The target was immunity protein Imm1 of a predicted polymorphic toxin system from Stackebrandtia albiflava.

Target sequence: MSFTVDAYFTGDTPVMVGAPEAMDALVETLTHQGVENRIAALYVRERPLNAVGVPDHEMYVAVDPRTGSGALRYMADGAWYSSGESVDRHSELWFCYMGEGTRFPGDSAVPLDTVRQAAREFLTSGGERPTNVRWQTSGI

Starting nanobody, numbered sequentially along the chain: QVQLVESGGGLVQPGGRLRLSCAASGFTDSIYLMQWYRQSPGTERELVAAIVSRTGSIDYGDSVKGRFTISRDNAKTTVYLEMNSLKPEDTATYYCSALTTSGLYWGRGTQVTVSS

This is the structural model for those sequences.
């Protein structure tokens, strides 16, 4: 079963990604954007819409090329964030999605290669939460 | 000035062949991914084929696998879509796109009509 990811990071037209190497190209593009576009929102096209007509899942891929890192948020029936090396959970990381600041836990940063591998797994699994990442919840 | 120009569309009978070209010009940024999309009136755009610039890795939409071939010239400035065994459902406007350092670019499209 092959899957297609709709990836939004600028404007209302997605990049459609159907193969792992094309996902790498998307992440590479994201690392070269301005600070206003450091998040791509990913949706698997083949997954069904929920009862209100919107995707039943979403993954944010956030990148910080200055530090060689990024962060992930996976949403389906709840919100899950990457759990990285930082010990300061009480600080906050911020990345912009199309100019809008999005808050991540201060300990959510992971190496950029972890972000690439997670994005590839998201595509090949058909939108399941990537297994190469330790995940945490945002709490209540 | 950045430009993607599609050509090679036209009217063809079912079972026929066409070759589309997409010429890229004016790009100073790196191009990471070149793609063909198609869209019929009243539908969403559909991914037809993609080629990753650095590796040459290729992917196809399920509806065209085995019938269409994406390729590029040695200078990597033109991509092609060889369309074989064309069906009426392949009727659409075909768009070239480039994903670059500065973002996503689109051509204006070329019409392909498959009709008896």
């Amino acid at each position: 079963m092959s899957f297609t990811v709709d990836a939004y990071f600028t404007g209302d037209t997605p990049v459609m990604v159907g193969a792992p190497e094309a996902m790498d190209a998307l992440v590479e593009t994201l690392t070269h954007q301005g600070v206003e576009n450091r998040i791509a929102a990913l949706y698997v096209r083949e997954r069904p819409l929920n009862a209100v007509g919107v995707p039943d899942h979403e993954m944010y891929v956030a990148v910080d090329p200055r530090t060689g890192s990024g962060a992930l948020r996976y949403m389906a029936d709840g919100a899950w964030y990457s759990s990285g090396e930082s010990v300061d959970r009480h600080s906050e990381l911020w990345f912009c999605y199309m100019g809008e600041g999005t808050r991540f836990p201060g300990d959510s940063a992971v190496p950029l290669d972890t972000v690439r591998q997670a994005a590839r797994e998201f595509l090949t699994s058909g939108g399941e939460r990537p297994t190469n990442v330790r995940w945490q919840t945002s709490g209540i | 000035q950045v430009q993607l120009v599609e050509s090679g569309g036209g009217l063809v009978q079912p079972g026929g062949r066409l070759r589309l070209s997409c010429a890229a010009s004016g790009f100073t940024d790196s191009i990471y991914l070149m793609q063909w999309y198609r869209q019929s009136p009243g539908t969403e755009r559909e991914l037809v084929a993609a080629i990753v610039s650095r590796t040459g890795s290729i992917d196809y939409g399920d509806s065209v696998k085995g019938r269409f071939t994406i390729s590029r010239d040695n200078a990597k400035t033109t991509v092609y879509l060889e369309m074989n065994s064309l069906k009426p459902e392949d009727t659409a406007t075909y768009y070239c796109s480039a994903l670059t350092t500065s973002g996503l670019y689109w051509g204006r499209g070329t019409q392909v009509t498959v009709s008896s």

Every structure and every effect on binding described here came from computational prediction, not from measurement.

The first candidate combined S57->D and L99->Y, and was predicted to bind far more weakly than the starting design. In that design, the binder's S57 in CDR2 lay against target E21, while L99 in CDR3 nestled among target F9, V15, L26 and T29. The candidate had no reliable docked structure, so its contacts could not be read. Aspartate could have been repelled by the glutamate, and tyrosine could have been too bulky and polar for a largely hydrophobic pocket. The starting design remained the incumbent, the best so far.

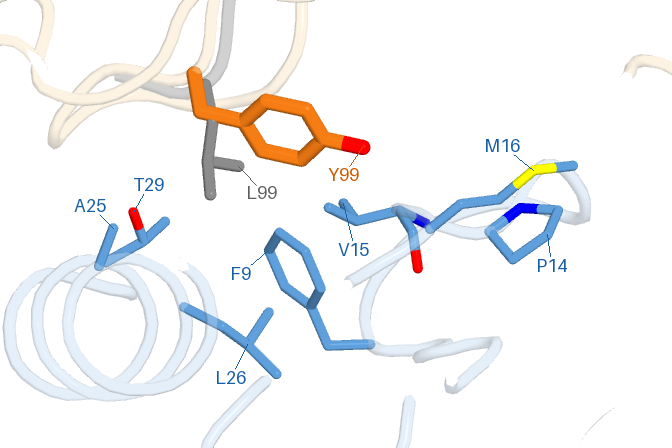
L99->Y, overlaid on the earlier pose near target F9, V15, L26 and T29, with the old side chain in gray, the new one in orange and target residues in blue. Throughout, dashed lines are the polar contacts of just the one model drawn; the discussion ignores those that don't recur across predictions.

Next came D59->M with L99->V, a large predicted loss. The binder's D59, in CDR2, had rested on target loop residues G18 and A19, and again no dependable pose emerged. Valine is hydrophobic like leucine, but shorter and branched closer to the backbone, so it may have left the pocket underfilled. The long methionine could equally have been at fault, and neither substitution was kept.

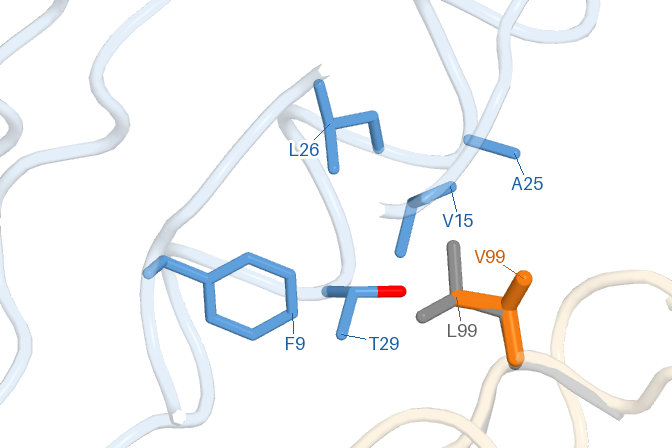
L99->V beside target F9, V15, A25, L26 and T29.

T28->V together with T101->H was predicted to boost binding greatly. Binder position 28, in CDR1, had no lasting contact with the target as either threonine or valine. In CDR3, H101 did what T101 had done, leaning on target H32 and hydrogen bonding through the backbone to target Q33. An imidazole ring might offer the target's histidine a broader surface, but the unchanged contacts did not explain the gain or show which substitution supplied it. This candidate became the incumbent.

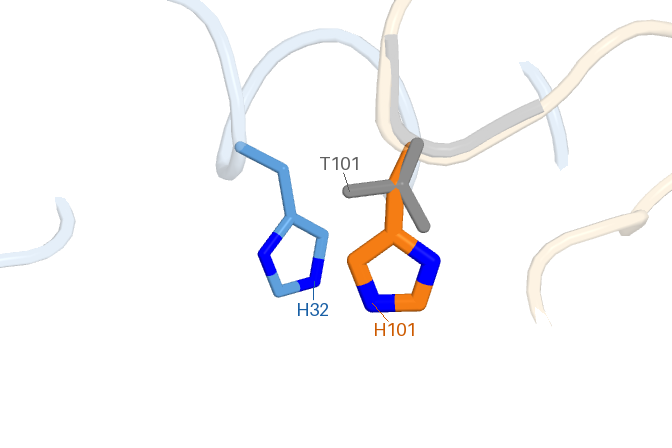
T101->H next to target H32.

On that background, R54->S and L104->M were predicted to strengthen binding. Neither arginine nor serine at CDR2 position 54 engaged the target consistently. In CDR3, methionine took over leucine's contact with V15 on a target strand. Its flexible, unbranched chain may have settled more comfortably there, although the contacts gave no clear reason for the improvement. Both substitutions were carried into the new incumbent.

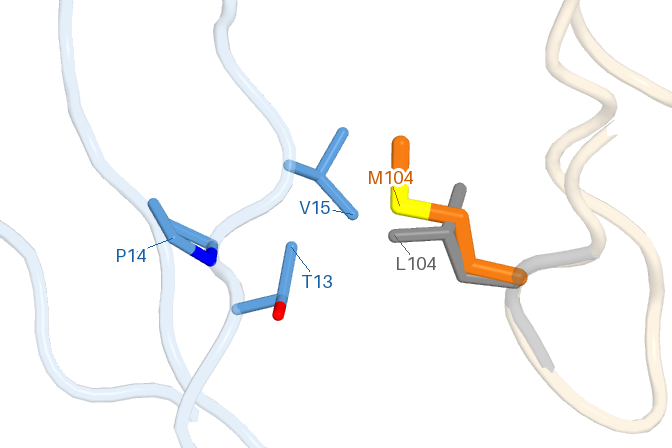
L104->M alongside target T13, P14 and V15.

A candidate carrying L99->M and G103->K underperformed badly in silico. In the incumbent, the binder's L99 touched target A25 as well as F9, V15, L26 and T29, and the nearby G103 only grazed target F9, T29 and Q33. The candidate could not be placed with confidence. Methionine preserved the hydrophobic character but not the shape of leucine, while lysine put a long, charged chain where there had been none. Either could have disturbed the seating of CDR3, and both were dropped.

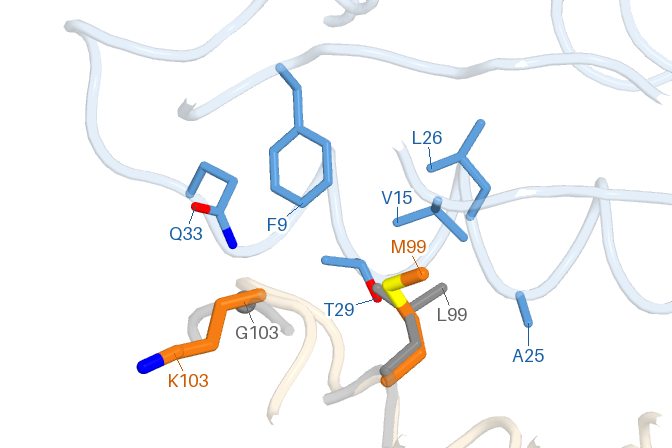
L99->M and G103->K, superimposed on the earlier pose near target F9, V15, T29 and Q33.

Pairing L33->F with T55->S was predicted to diminish binding sharply. The binder's L33, in CDR1, had sat against A22 on the target helix, and its T55, in CDR2, had both touched and hydrogen bonded to target E21. With no trustworthy pose, the cause could only be inferred. A phenyl ring may have crowded the helix, or serine, which keeps threonine's hydroxyl but lacks its methyl, may have supported E21 less well. The incumbent stood.

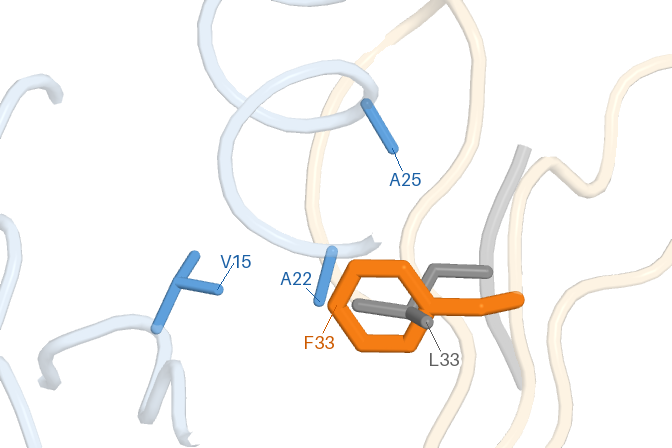
L33->F facing target V15, A22 and A25.

The substitutions Y32->P and T55->I gave a large predicted loss. The binder's Y32, in CDR1, had stretched across target A25, E28, T29 and H32, with a hydrogen bond to that histidine. Proline reached only A25 and E28. Isoleucine at 55 still touched target E21 but had no hydroxyl to bond with it.

Elsewhere, the binder's S57 lost its hydrogen bond to target E21, D62 lost its bond to target S2, and L99 came away from target A25. A new hydrogen bond appeared between binder H101 and target E28. Leaving E21 without its polar partners was a plausible cost, as was proline's constraint on the CDR1 backbone. The pair was set aside.

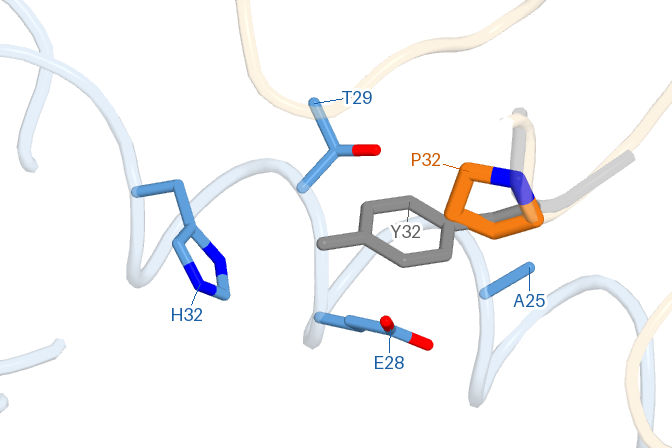
Y32->P against target A25, E28, T29 and H32.

With L99->P and M104->I, the nanobody was predicted to bind much more weakly. Both original side chains had touched target V15, with L99 also filling the pocket beside it, and the candidate found no convincing pose. Proline would have shortened the reach into that pocket and removed a backbone NH, while isoleucine would have brought a stiffer, branched shape to position 104. The incumbent was unchanged.

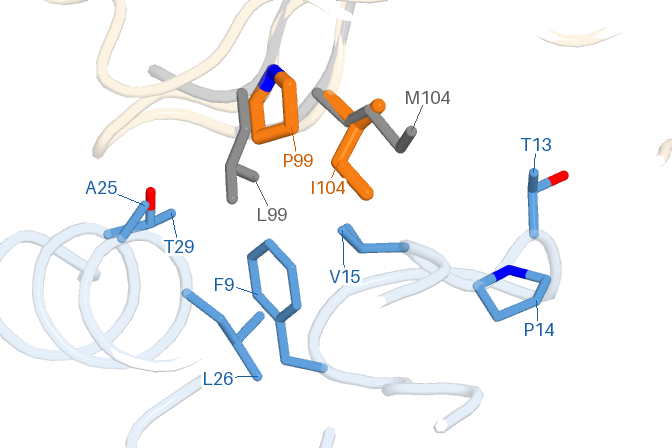
L99->P and M104->I, laid over the earlier pose near target F9, P14, V15 and L26.

Y32->F combined with D59->S underperformed the incumbent by a wide margin in silico. Phenylalanine retained the ring of the binder's Y32 but lacked the hydroxyl that could bond to target H32. Serine shrank and neutralized the side chain that had lain on target G18 and A19. The docking was too uncertain to reveal new contacts, and neither substitution was retained. Position 59 had now changed in two losing candidates, though never on its own.

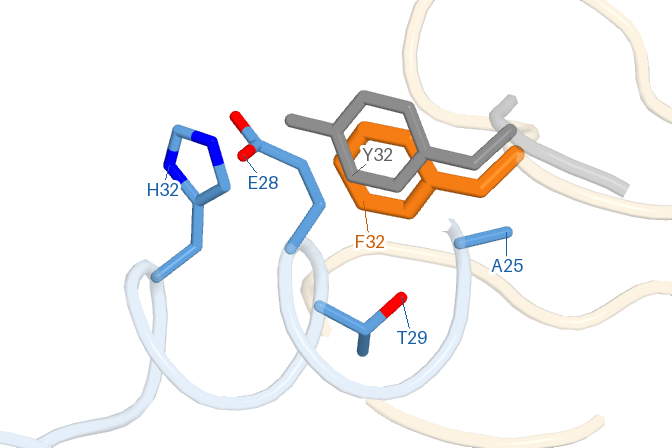
Y32->F near target A25, E28, T29 and H32.

Another candidate joined L99->P to T100->I, and was predicted to weaken binding severely. The binder's T100 had made a backbone hydrogen bond to target T29, right beside the pocket holding L99. No credible pose remained. Isoleucine could in principle have made the same backbone bond, but a proline just before it may have bent CDR3 out of register. The shared proline was a natural suspect in both of its losses, without being proven responsible, and the incumbent stayed.

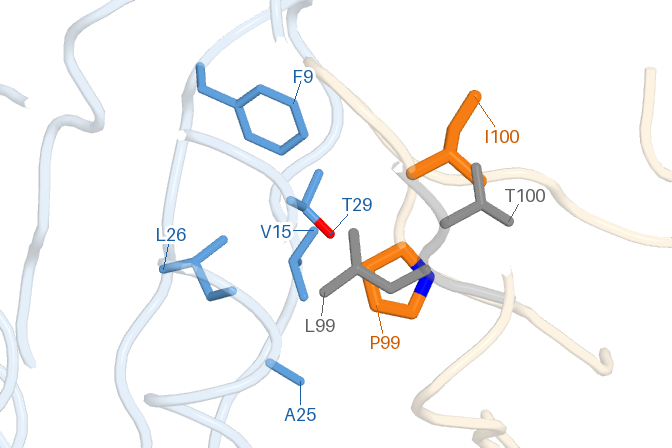
L99->P and T100->I, overlaid on the earlier pose by target F9, V15, L26 and T29.

For L33->V with M104->W, the result was a steep predicted loss. The binder's L33 had covered target A22 and its M104 had covered target V15, but the candidate's placement was unresolved. Valine may have fallen short of the helix, and the rigid indole of tryptophan may have been too large for a spot that accommodated leucine and methionine. Neither went forward.

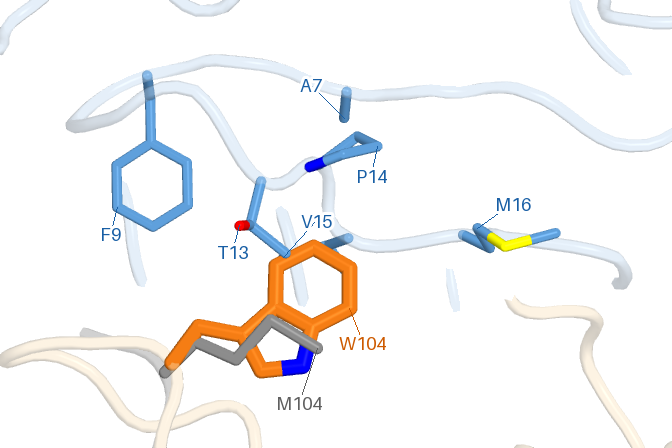
M104->W, superimposed on the earlier pose among target F9, T13, P14 and V15.

S57->L and L99->Y together were predicted to diminish binding drastically. Leucine at 57 removed the hydroxyl that had hydrogen bonded to target E21, and tyrosine again confronted the pocket around target F9, V15 and L26. There was no reliable complex to inspect, and the incumbent held. Every replacement of L99, whether larger, smaller or similar in size, had accompanied a large predicted loss. That suggested a pocket selective for shape, although a second substitution had always been present.

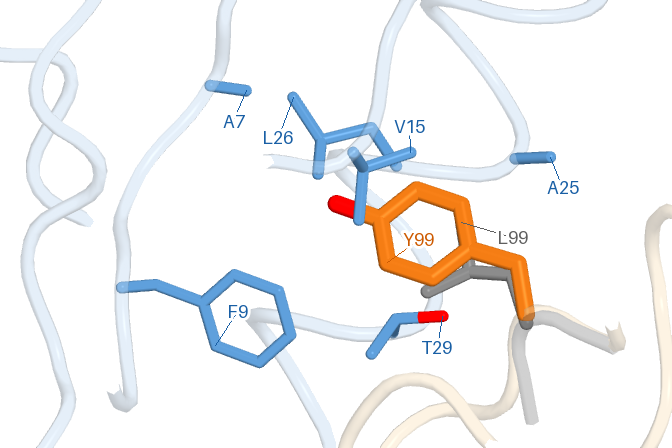
L99->Y, laid over the earlier pose near target F9, V15, A25, L26 and T29.

The single substitution Y32->V outperformed the incumbent in silico. Valine kept the contacts with target A25 and E28, but gave up those with target T29 and H32, including the hydrogen bond. Meanwhile, the binder's H101 came to lie against target E28 and hydrogen bonded to it. Binder T55 stopped pressing on target E21, and L99 drew back from target A25 and L26.

Here the predicted gain belonged to one substitution, and it came despite lost contacts. Removing the large ring may have given H101 room to reach E28. Proline had permitted the same bond in a losing candidate, so the bond alone was no guarantee, but that candidate had also constrained the backbone and altered T55. Y32->V entered the incumbent.

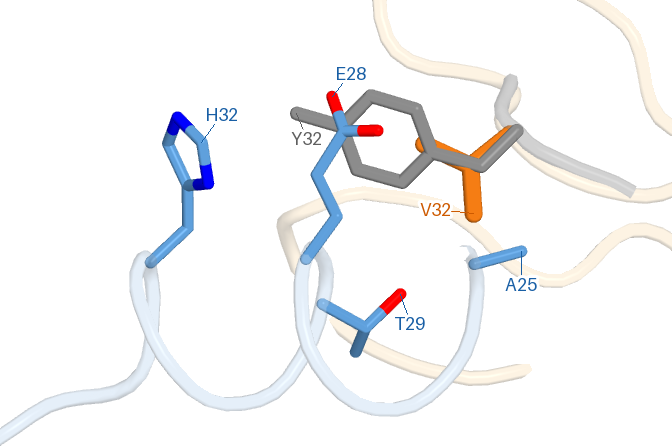
Y32->V beside target A25, E28, T29 and H32.

Restoring two starting residues, through V28->T and H101->T, was predicted to weaken binding. Binder position 28 again made no steady contact. Threonine at 101 kept the contact with target H32 and the backbone bond to target Q33, but lost both the packing and the hydrogen bond with target E28. The binder's L99 also slipped off target F9. This was consistent with histidine's longer reach being useful, though an indirect contribution from V28 could not be excluded. V28 and H101 stayed.

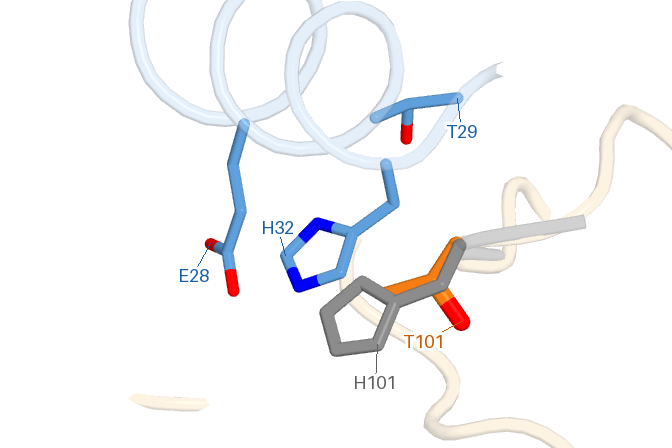
H101->T near target E28, T29 and H32.

A candidate with V32->L and L33->I was predicted to bind far more weakly. Leucine at binder position 32 added target T29 to its contacts with A25 and E28, and isoleucine at 33 added target A25 to its contact with A22. However, the binder's L99 lost touch with target F9. The reshaped CDR1 may have pushed on the helix and shifted CDR3, though the contacts did not fully account for so large a drop. The incumbent was retained.

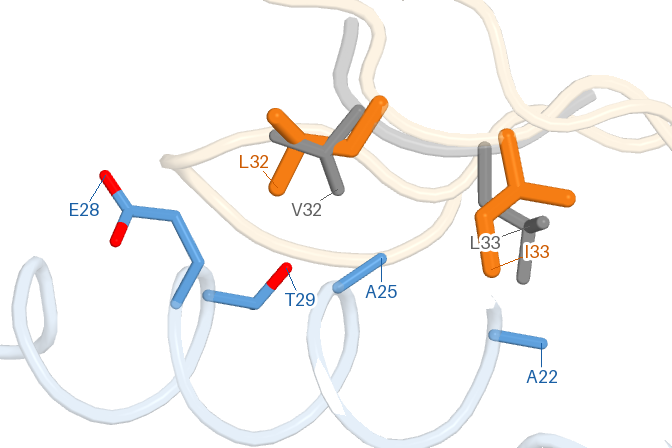
V32->L and L33->I against target A22, A25, E28 and T29.

The best design overall therefore carried T28->V, Y32->V, R54->S, T101->H and L104->M. It was predicted to bind far more tightly than the starting nanobody, with a confidently modelled interface.

Final sequence: QVQLVESGGGLVQPGGRLRLSCAASGFVDSIVLMQWYRQSPGTERELVAAIVSSTGSIDYGDSVKGRFTISRDNAKTTVYLEMNSLKPEDTATYYCSALTHSGMYWGRGTQVTVSS

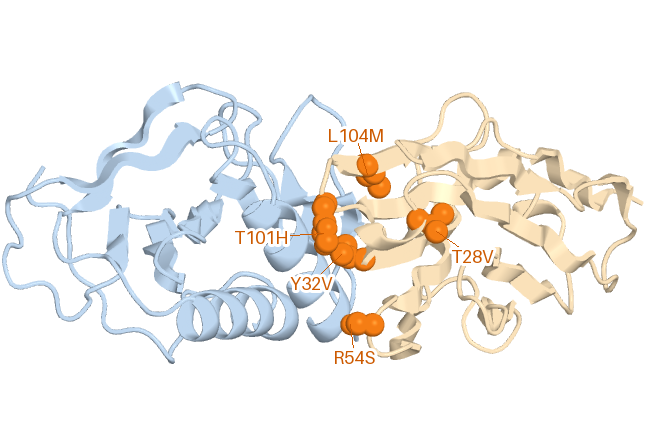
The whole final complex, with the target in pale blue, the binder in pale orange and side chains that differ from the start as orange spheres.

For this target, the predictions favored a hydrophobic center, with binder L99 against target F9, V15 and T29, and the flexible M104 beside it on V15. Along the target helix, they favored a compact valine at binder position 32 and leucine at 33. They also favored polar partners for the helix's glutamates, with binder H101 bonding to E28 and S57 to E21, while binder residues 100 and 101 made backbone bonds to target T29 and Q33.

Several positions supported the modelled interface without ever being varied. Binder Q35 and Y37 hydrogen bonded to the backbone of target M16, and L47 lay on that methionine. Binder V52 covered target E21 and A22, W106 met target T13, D62 bonded to target S2, and E44 formed a salt bridge with target R45.

The predictions argued most consistently against replacing the binder's L99. More tentatively, since these substitutions always came in pairs, they disfavored altering L33, T55, S57 or D59, placing proline at the interface, or adding bulk at 103 and 104. A close fit appeared to matter more than simply touching more of the target.